Scientist: A tryptophan in one of the target's loops lies among several side chains of a nanobody. The target is an SCP domain-containing protein from Terriglobia.

Its sequence is: MWFARLFLLAAFVQAQPQPWAEMVAAHNAVRAKLSLPPLTWSDKLAAVARDWANTLVERNQFVHRPKSMYGENLFEIDGAPATPDQVVKNWASEAANYDYPSNKCKGVCGHYTQIVWRDTKEIGCGVARKGRREVWVCNYHPPGNWVGQRPY

The starting nanobody is: QVQLVESGGGLVQAGDSLRLSCAASGRTVDVIALGWFRQALGKEREFVAVILVIGDSTYYTDSVKGRFTISRDNAKNTVYLQMNSLKPEDTAVYYCARRDEEPDDDGEGHVDTNYWGQGTQVTVSS

Here is the predicted structure of the unmutated complex.
């Protein structure tokens, strides 16, 4: 039991393992309820997302990447770190605002509609922390959320 | 006021080619993507192809890969869809779409805006 505690202390020195398996799984759990094809992870998109997350924390900003070729979901929290499941549940909760028959949104729906965008194939995400602030970025290819187009 | 006008549709036979054009008028700054979508009778509109302005990279839905080519001519503010080896299942109204980036209301961030054409009919008989 002493050696198990030592390994846990070494884990405090390491950043949490990359969360992308859990991010992909959480996205695909939402998509599976609609019988949508699963997303696959892209290291290229993840590098783009990580770069933007780092920029947002360093500059104390919360805005979409300018001139982005990809779909993009952003999440921020101040305080306790988020988990992938919490981040995706927060984005997917916008389903309550979305009316599929009319393709209309009451409030904000764009995080959810990107998650369930049928023609999007790939996802890559990154997370950055500075102090108590944490920013999550996911990028999607091909981009979703063409206004006037149903997500599925 | 951005307007997108498609042309080049028509009635053709299976195996034929058509070239669709989409001419844009109005503002031409901050364009980030141009695309083609199609809607067959009784079906939802579906993605066909996109060209991203930065890098001119392209992406196609699986059913048209190798047969359709999207391209653009910046000088003419026009996007094209070359459709080869047409099949009856390609029969649809084809819509041009353009994605622009605009500053958001505080001027520090950006939001995307979309424009749609009125559509041009493509009919492929067997």
């Amino acid at each position: 039991m002493w050696f198990a505690r030592l390994f846990l202390l070494a884990a405090f020195v390491q950043a949490q393992p990359q969360p992308w398996a859990e991010m992909v799984a959480a996205h695909n759990a939402v998509r599976a309820k609609l019988s949508l094809p699963p997303l696959t992870w892209s290291d290229k998109l993840a590098a783009v997302a990580r770069d933007w997350a780092n920029t947002l924390v360093e500059r104390n900003q919360f805005v979409h990447r300018p001139k982005s070729m990809y779909g993009e979901n952003l999440f921020e929290i101040d305080g306790a770190p988020a988990t992938p499941d919490q981040v995706v549940k927060n984005w997917a909760s916008e389903a309550a605002n979305y009316d599929y028959p009319s393709n209309k949104c009451k409030g904000v729906c764009g995080h959810y509609t990107q998650i369930v965008w049928r023609d999007t194939k790939e996802i890559g995400c990154g997370v950055a922390r500075k102090g108590r602030r944490e920013v999550w970025v996911c990028n999607y290819h091909p981009p979703g959320n063409w206004v006037g187009q149903r997500p599925y | 006021q951005v307007q997108l006008v498609e042309s080049g549709g028509g009635l053709v036979q299976a195996g034929d080619s058509l070239r669709l054009s989409c001419a844009a008028s109005g503002r031409t700054v901050d364009v980030i993507a141009l695309g083609w979508f199609r809607q067959a009778l009784g079906k939802e509109r579906e993605f066909v192809a996109v060209i991203l302005v930065i890098g001119d990279s392209t992406y196609y839905t699986d059913s048209v890969k190798g047969r359709f080519t999207i391209s653009r001519d910046n000088a003419k503010n026009t996007v094209y869809l070359q459709m080869n080896s047409l099949k009856p299942e390609d029969t649809a109204v084809y819509y041009c779409a353009r994605r622009d980036e605009e500053p958001d209301d505080d001027g520090e961030g950006h939001v995307d805006t979309n424009y749609w054409g009125q559509g041009t009919q493509v009919t492929v008989s067997s």

Numbering runs sequentially along each chain, with no antibody scheme. How do the two meet?

Colleague: That tryptophan is target W146, and binder F37, V50, A97, R99 and N114 gather around it. The binder's framework also meets target V147 through R150, while its CDR loops reach target P66, K67 and M69. All the structures and outcomes here are computed predictions, untested by experiment.

Scientist: What does N114F do in the binder's CDR3?

Colleague: It is predicted to diminish binding greatly. Binder N114 rests against target W146 and V147 and hydrogen-bonds to the V147 backbone. With phenylalanine, no reliable placement of the binder emerges. The ring cannot replace an amide's hydrogen bond and may be too bulky, though both explanations are inferences.

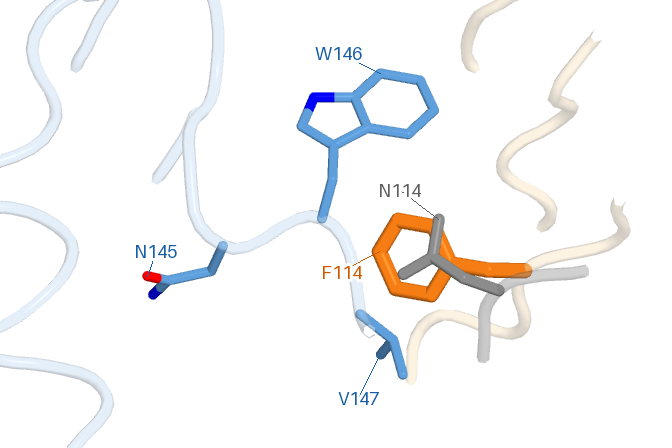
Binder N114F beside target N145, W146 and V147, with the old side chain gray, the new one orange and target residues blue. Only one of the repeated predictions is pictured each time, with dashes for its possible hydrogen bonds; a bond that most other predictions lack is treated as absent in the text.

Scientist: And R99Q, E101N and G109N together, all in CDR3?

Colleague: The predicted effect is strongly negative, so the starting design stays. Binder R99 lies against target W146 and hydrogen-bonds to the G144 backbone, binder E101 forms a salt bridge with target K67, and binder G109 only grazes target V63. The variant has no dependable docking arrangement. Removing the charges could matter, but no single substitution can be blamed.

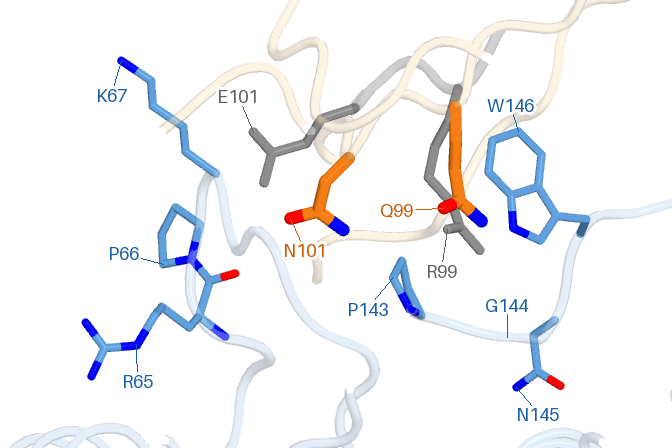
Binder R99Q and E101N near target P66, K67, G144 and W146.

Scientist: What about R99K alone?

Colleague: This is predicted to boost binding, and it becomes the best design so far. Lysine keeps the positive charge and the contacts with target W146 and G144, and adds a hydrogen bond to the target N145 backbone. Its flexible chain may position the charge well among backbone carbonyls. Elsewhere, binder I32 gains contact with target M69, and binder L52 with target H141 and P143.

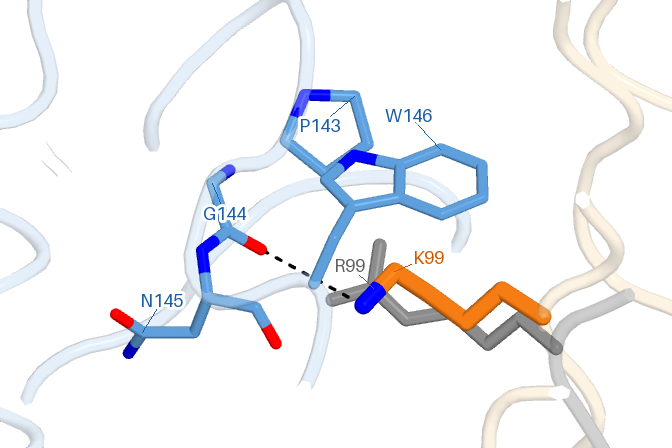
Binder R99K with target P143, G144, N145 and W146.

Scientist: With K99 in place, how does E101K fare in the same loop?

Colleague: Predicted binding diminishes. Binder E101 sits against target P66 and K67 and hydrogen-bonds to the K67 backbone, whereas lysine finds no lasting partner. The salt bridge from binder D30 to target K67 also goes, as does binder H110's contact with target P66. A positive charge probably sits poorly beside the target's lysine.

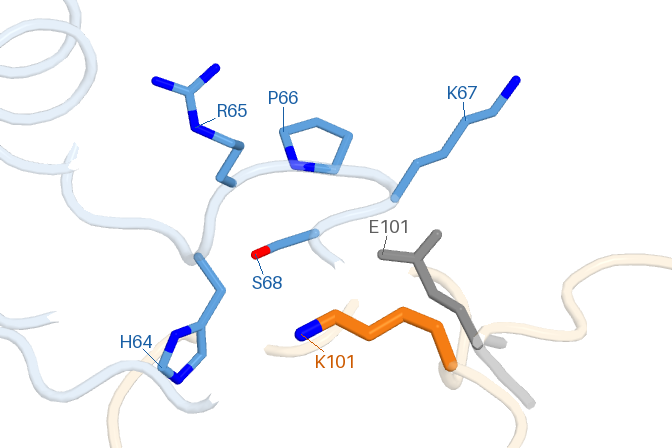
Binder E101K alongside the target loop from H64 to S68.

Scientist: What happens with L52G in CDR2?

Colleague: Its predicted effect is positive, and G52 joins K99 in the best design so far. Leucine touches target M69, H141 and P143, while glycine merely brushes M69. The binder shifts, bringing its I32, F47 and V50 against target K67, P142 and M69 respectively, although some contacts go, including binder D30's salt bridge. Removing the side chain may let its neighbors settle more favorably.

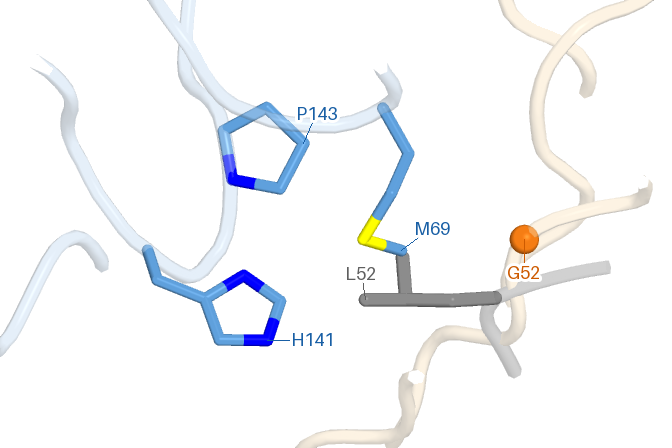
Binder L52G near target M69, H141 and P143.

Scientist: Suppose CDR2 then takes G52I, I54L and T58N.

Colleague: That variant is predicted to diminish binding sharply. Binder I52 meets target M69 and P143, binder position 54 moves from target K67 to M69, and binder position 58 loses its faint touch on target H141. The binder repositions, giving up the contacts its I32, F47 and V50 gain with glycine. That fits a preference for little bulk at 52, but the substitutions are not separated.

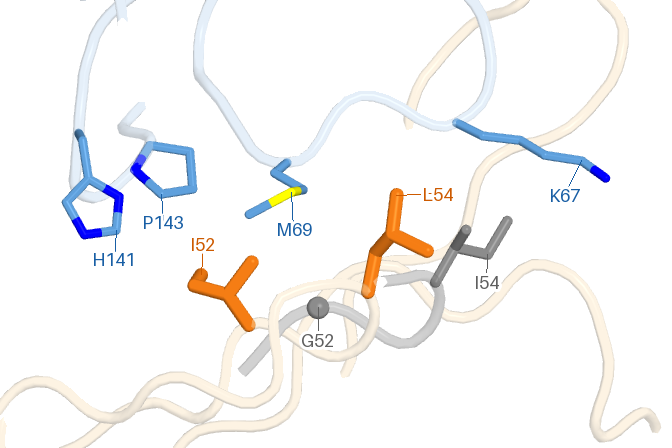
Binder G52I and I54L with target K67, M69, H141 and P143.

Scientist: How does V50L, also in CDR2, compare with the best design so far?

Colleague: It has a large negative effect on predicted binding. Valine touches target M69 and W146; leucine keeps W146 but trades M69 for P143. The binder moves, and its R98 and D100 reach target V147, while its R45 loses hydrogen bonds to target G148 and Q149. Leucine branches farther from the backbone, and that shape may push the framework out of place.

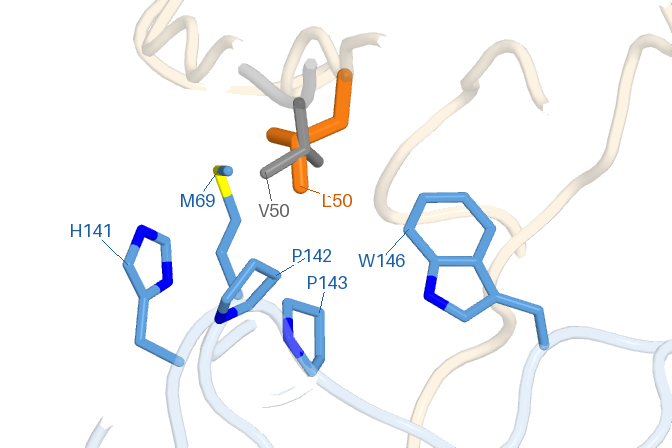
Binder V50L among target M69, P143 and W146.

Scientist: What about L34F in CDR1, V50I in CDR2 and K99R in CDR3?

Colleague: Together they are predicted to boost binding, and all are carried forward with G52. Binder I50 spans target M69, P143 and W146. Binder position 34 goes from grazing target W146 to having no consistent contact. Binder R99 retains target P143, G144 and W146 but drops the N145 hydrogen bond, while binder N114 regains target W146 and the V147 backbone. Isoleucine may add reach while keeping valine's branching, but the gain belongs to the combination.

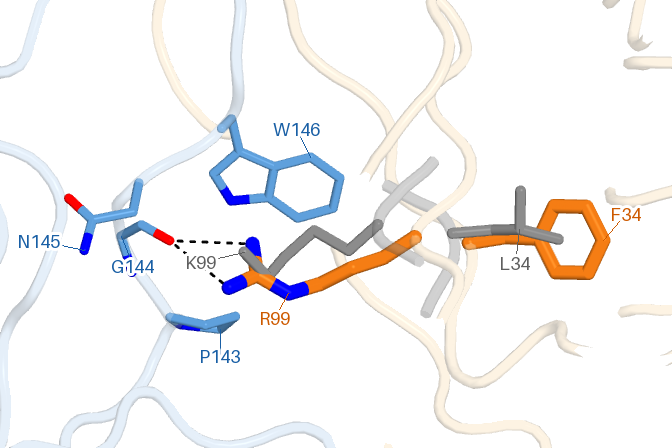
Binder K99R and L34F with target P143 through W146.

Scientist: From there, what comes of Y59P in CDR2 with A97G and H110I in CDR3?

Colleague: Predicted binding diminishes steeply. Binder P59 still meets target H141 and P142, but binder G97 hardly reaches target W146, which alanine lies against. Binder I110 stays beside target H64 and P66 without histidine's hydrogen bond to the H64 backbone. Despite gains elsewhere, binder R45 also loses hydrogen bonds to target G148 and Q149. Those losses, or altered backbone flexibility from proline and glycine, could contribute.

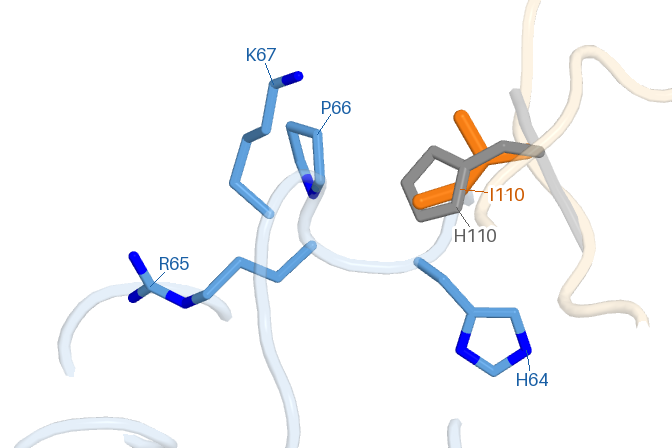
Binder H110I beside target H64 through K67.

Scientist: And Y59H, A97L and N114V, in those same loops?

Colleague: The predicted effect is very negative. The binder has no trustworthy placement, so the new contacts cannot be read. Binder Y59 normally covers target H141 and P142, while binder A97 and N114 adjoin target W146. Leucine might crowd that tryptophan, and valine lacks asparagine's polar group, but their individual effects are unknown.

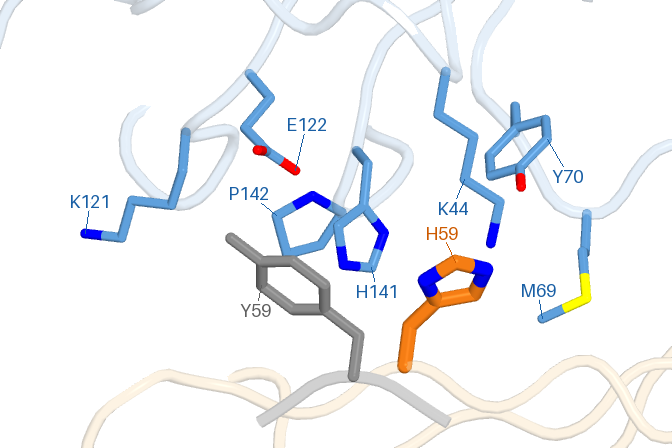
Binder Y59H near target K121, E122, H141 and P142.

Scientist: What does Y59E do by itself?

Colleague: It is predicted to diminish binding. Glutamate touches target H141 and P142 just as tyrosine does, so the contacts do not explain the drop. Perhaps an aromatic ring covers that surface better than a charged group that prefers water.

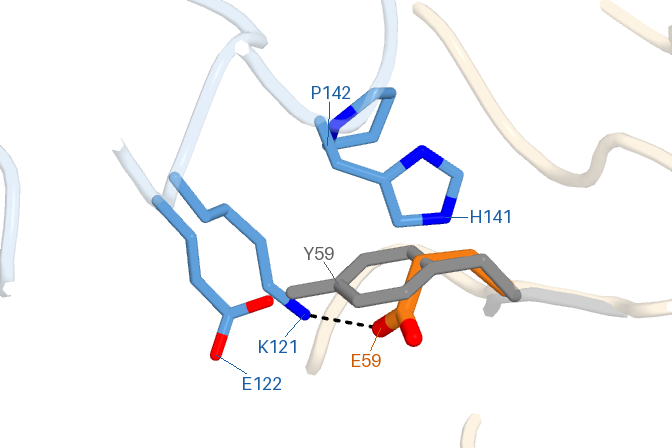
Binder Y59E with target K121, E122, H141 and P142.

Scientist: And R99E in CDR3?

Colleague: Here the predicted effect is heavily negative. Glutamate remains against target W146 but loses arginine's contact with P143 and hydrogen bond to the G144 backbone. The binder shifts, its D105 meeting target H64 and its R45 releasing target G148. A carboxylate cannot donate a hydrogen bond to a carbonyl, which may be why arginine and lysine suit this position better.

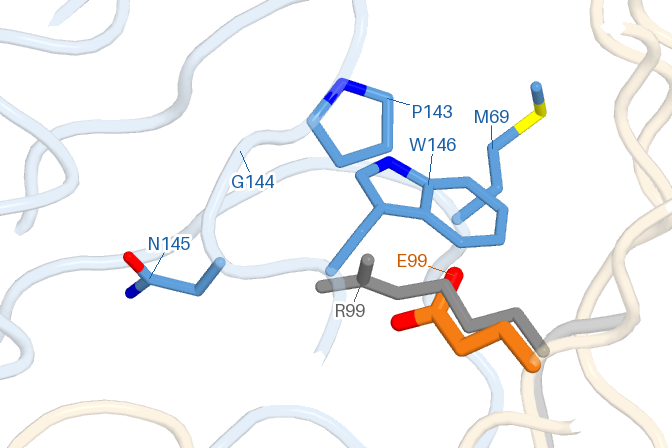
Binder R99E near target P143, G144, N145 and W146.

Scientist: Farther along CDR3, what about E108V?

Colleague: Predicted binding is essentially unchanged, and the substitution is not kept. Glutamate skims target Q61 and V63, and valine skims only V63. Binder Y59 picks up target E122 without evident benefit.

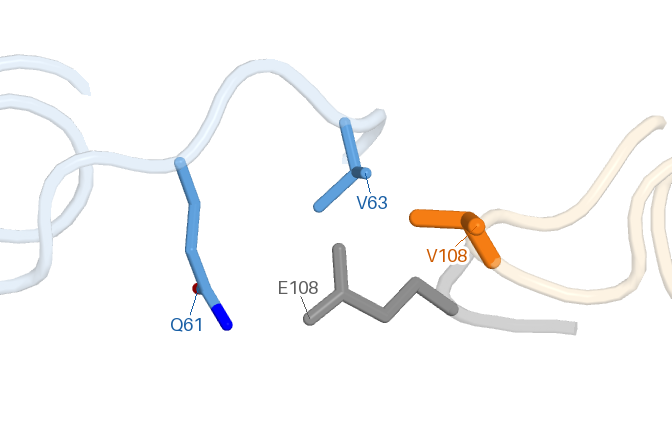
Binder E108V with target Q61 and V63.

Scientist: How does I54M fare in CDR2?

Colleague: The predicted effect is about neutral, so I54 stays. Isoleucine leans on target K67, while methionine makes no persistent contact. That suggests this particular contact contributes little.

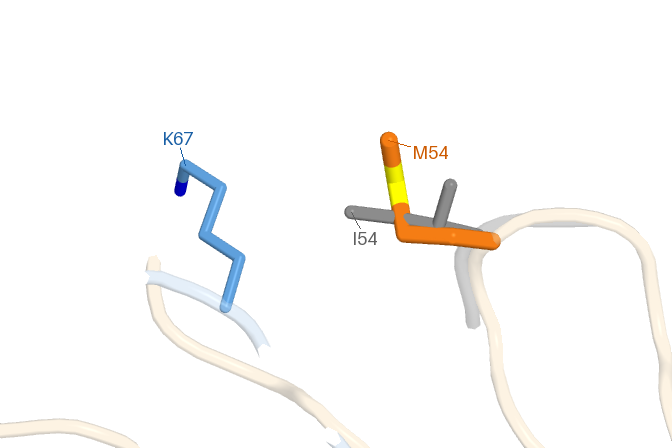
Binder I54M and target K67.

Scientist: What if CDR3 takes E108R?

Colleague: It leaves predicted binding much the same, and E108 remains. Arginine, like valine, only brushes target V63. With negative, nonpolar and positive side chains faring alike, this position appears peripheral.

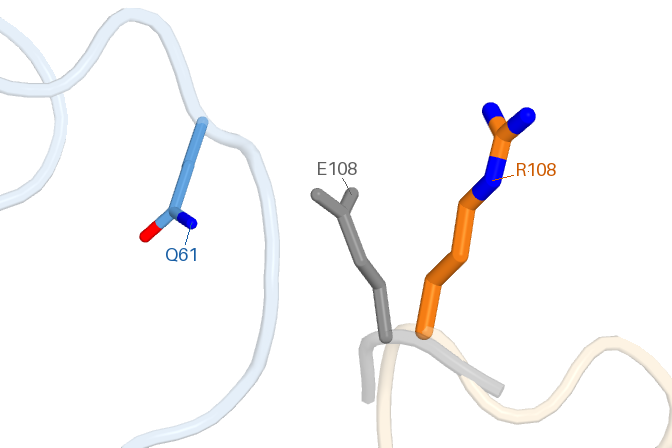
Binder E108R and target Q61.

Scientist: And E101D, H110F and N114D together in CDR3?

Colleague: They are predicted to diminish binding. Binder D101 preserves glutamate's contact and backbone hydrogen bond with target K67. However, binder F110 loses histidine's hold on target H64 and P66, and binder D114 loses asparagine's on target W146 and V147. Binder R45 also lets go of target G148. Neither phenylalanine nor aspartate offers a side-chain hydrogen-bond donor, a plausible cause that this variant cannot isolate.

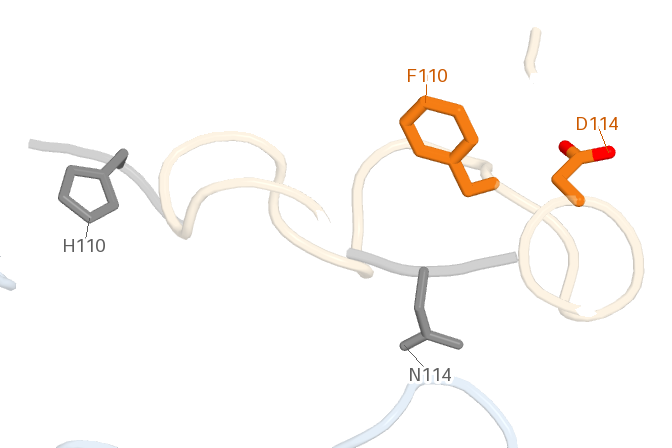
Binder H110F and N114D, with the old binder laid onto the new pose and no target residue close enough to draw.

Scientist: Which design comes out best overall?

Colleague: The one carrying L34F, V50I and L52G, with position 99 back at its original arginine. It is predicted to bind far better than the start, and its interface is modelled with confidence.

Its sequence is: QVQLVESGGGLVQAGDSLRLSCAASGRTVDVIAFGWFRQALGKEREFVAIIGVIGDSTYYTDSVKGRFTISRDNAKNTVYLQMNSLKPEDTAVYYCARRDEEPDDDGEGHVDTNYWGQGTQVTVSS

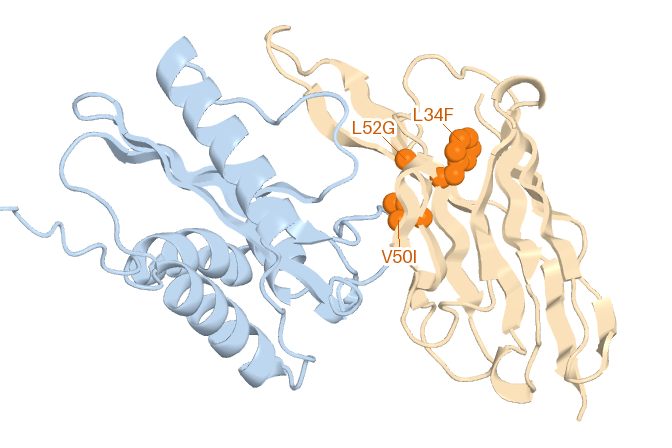
The whole final complex, with the target pale blue, the binder pale orange and the substitutions L34F, V50I and L52G as orange spheres.

Scientist: So what does this target want from a binder?

Colleague: The predictions favor a close fit around target W146, supplied by binder F37, I50, A97, R99, N114 and W116. They also favor hydrogen bonds to the target's loop backbones: binder R99 to target G144, binder N114 and W116 to target V147, binder R45 to target G148, and binder H110 and E101 to target H64 and K67 respectively.

On the binder, that suggests arginine or lysine at 99, valine or isoleucine at 50, glycine at 52, tyrosine at 59 and an acidic residue at 101. A97, H110 and N114 look worth retaining, though the evidence for the first two comes only from combined substitutions. Positions 54 and 108 tolerate the single substitutions tried. The predictions disfavor reversing the charge at 99 or 101, leucine at 50, glutamate at 59 and a bulky phenylalanine at 114.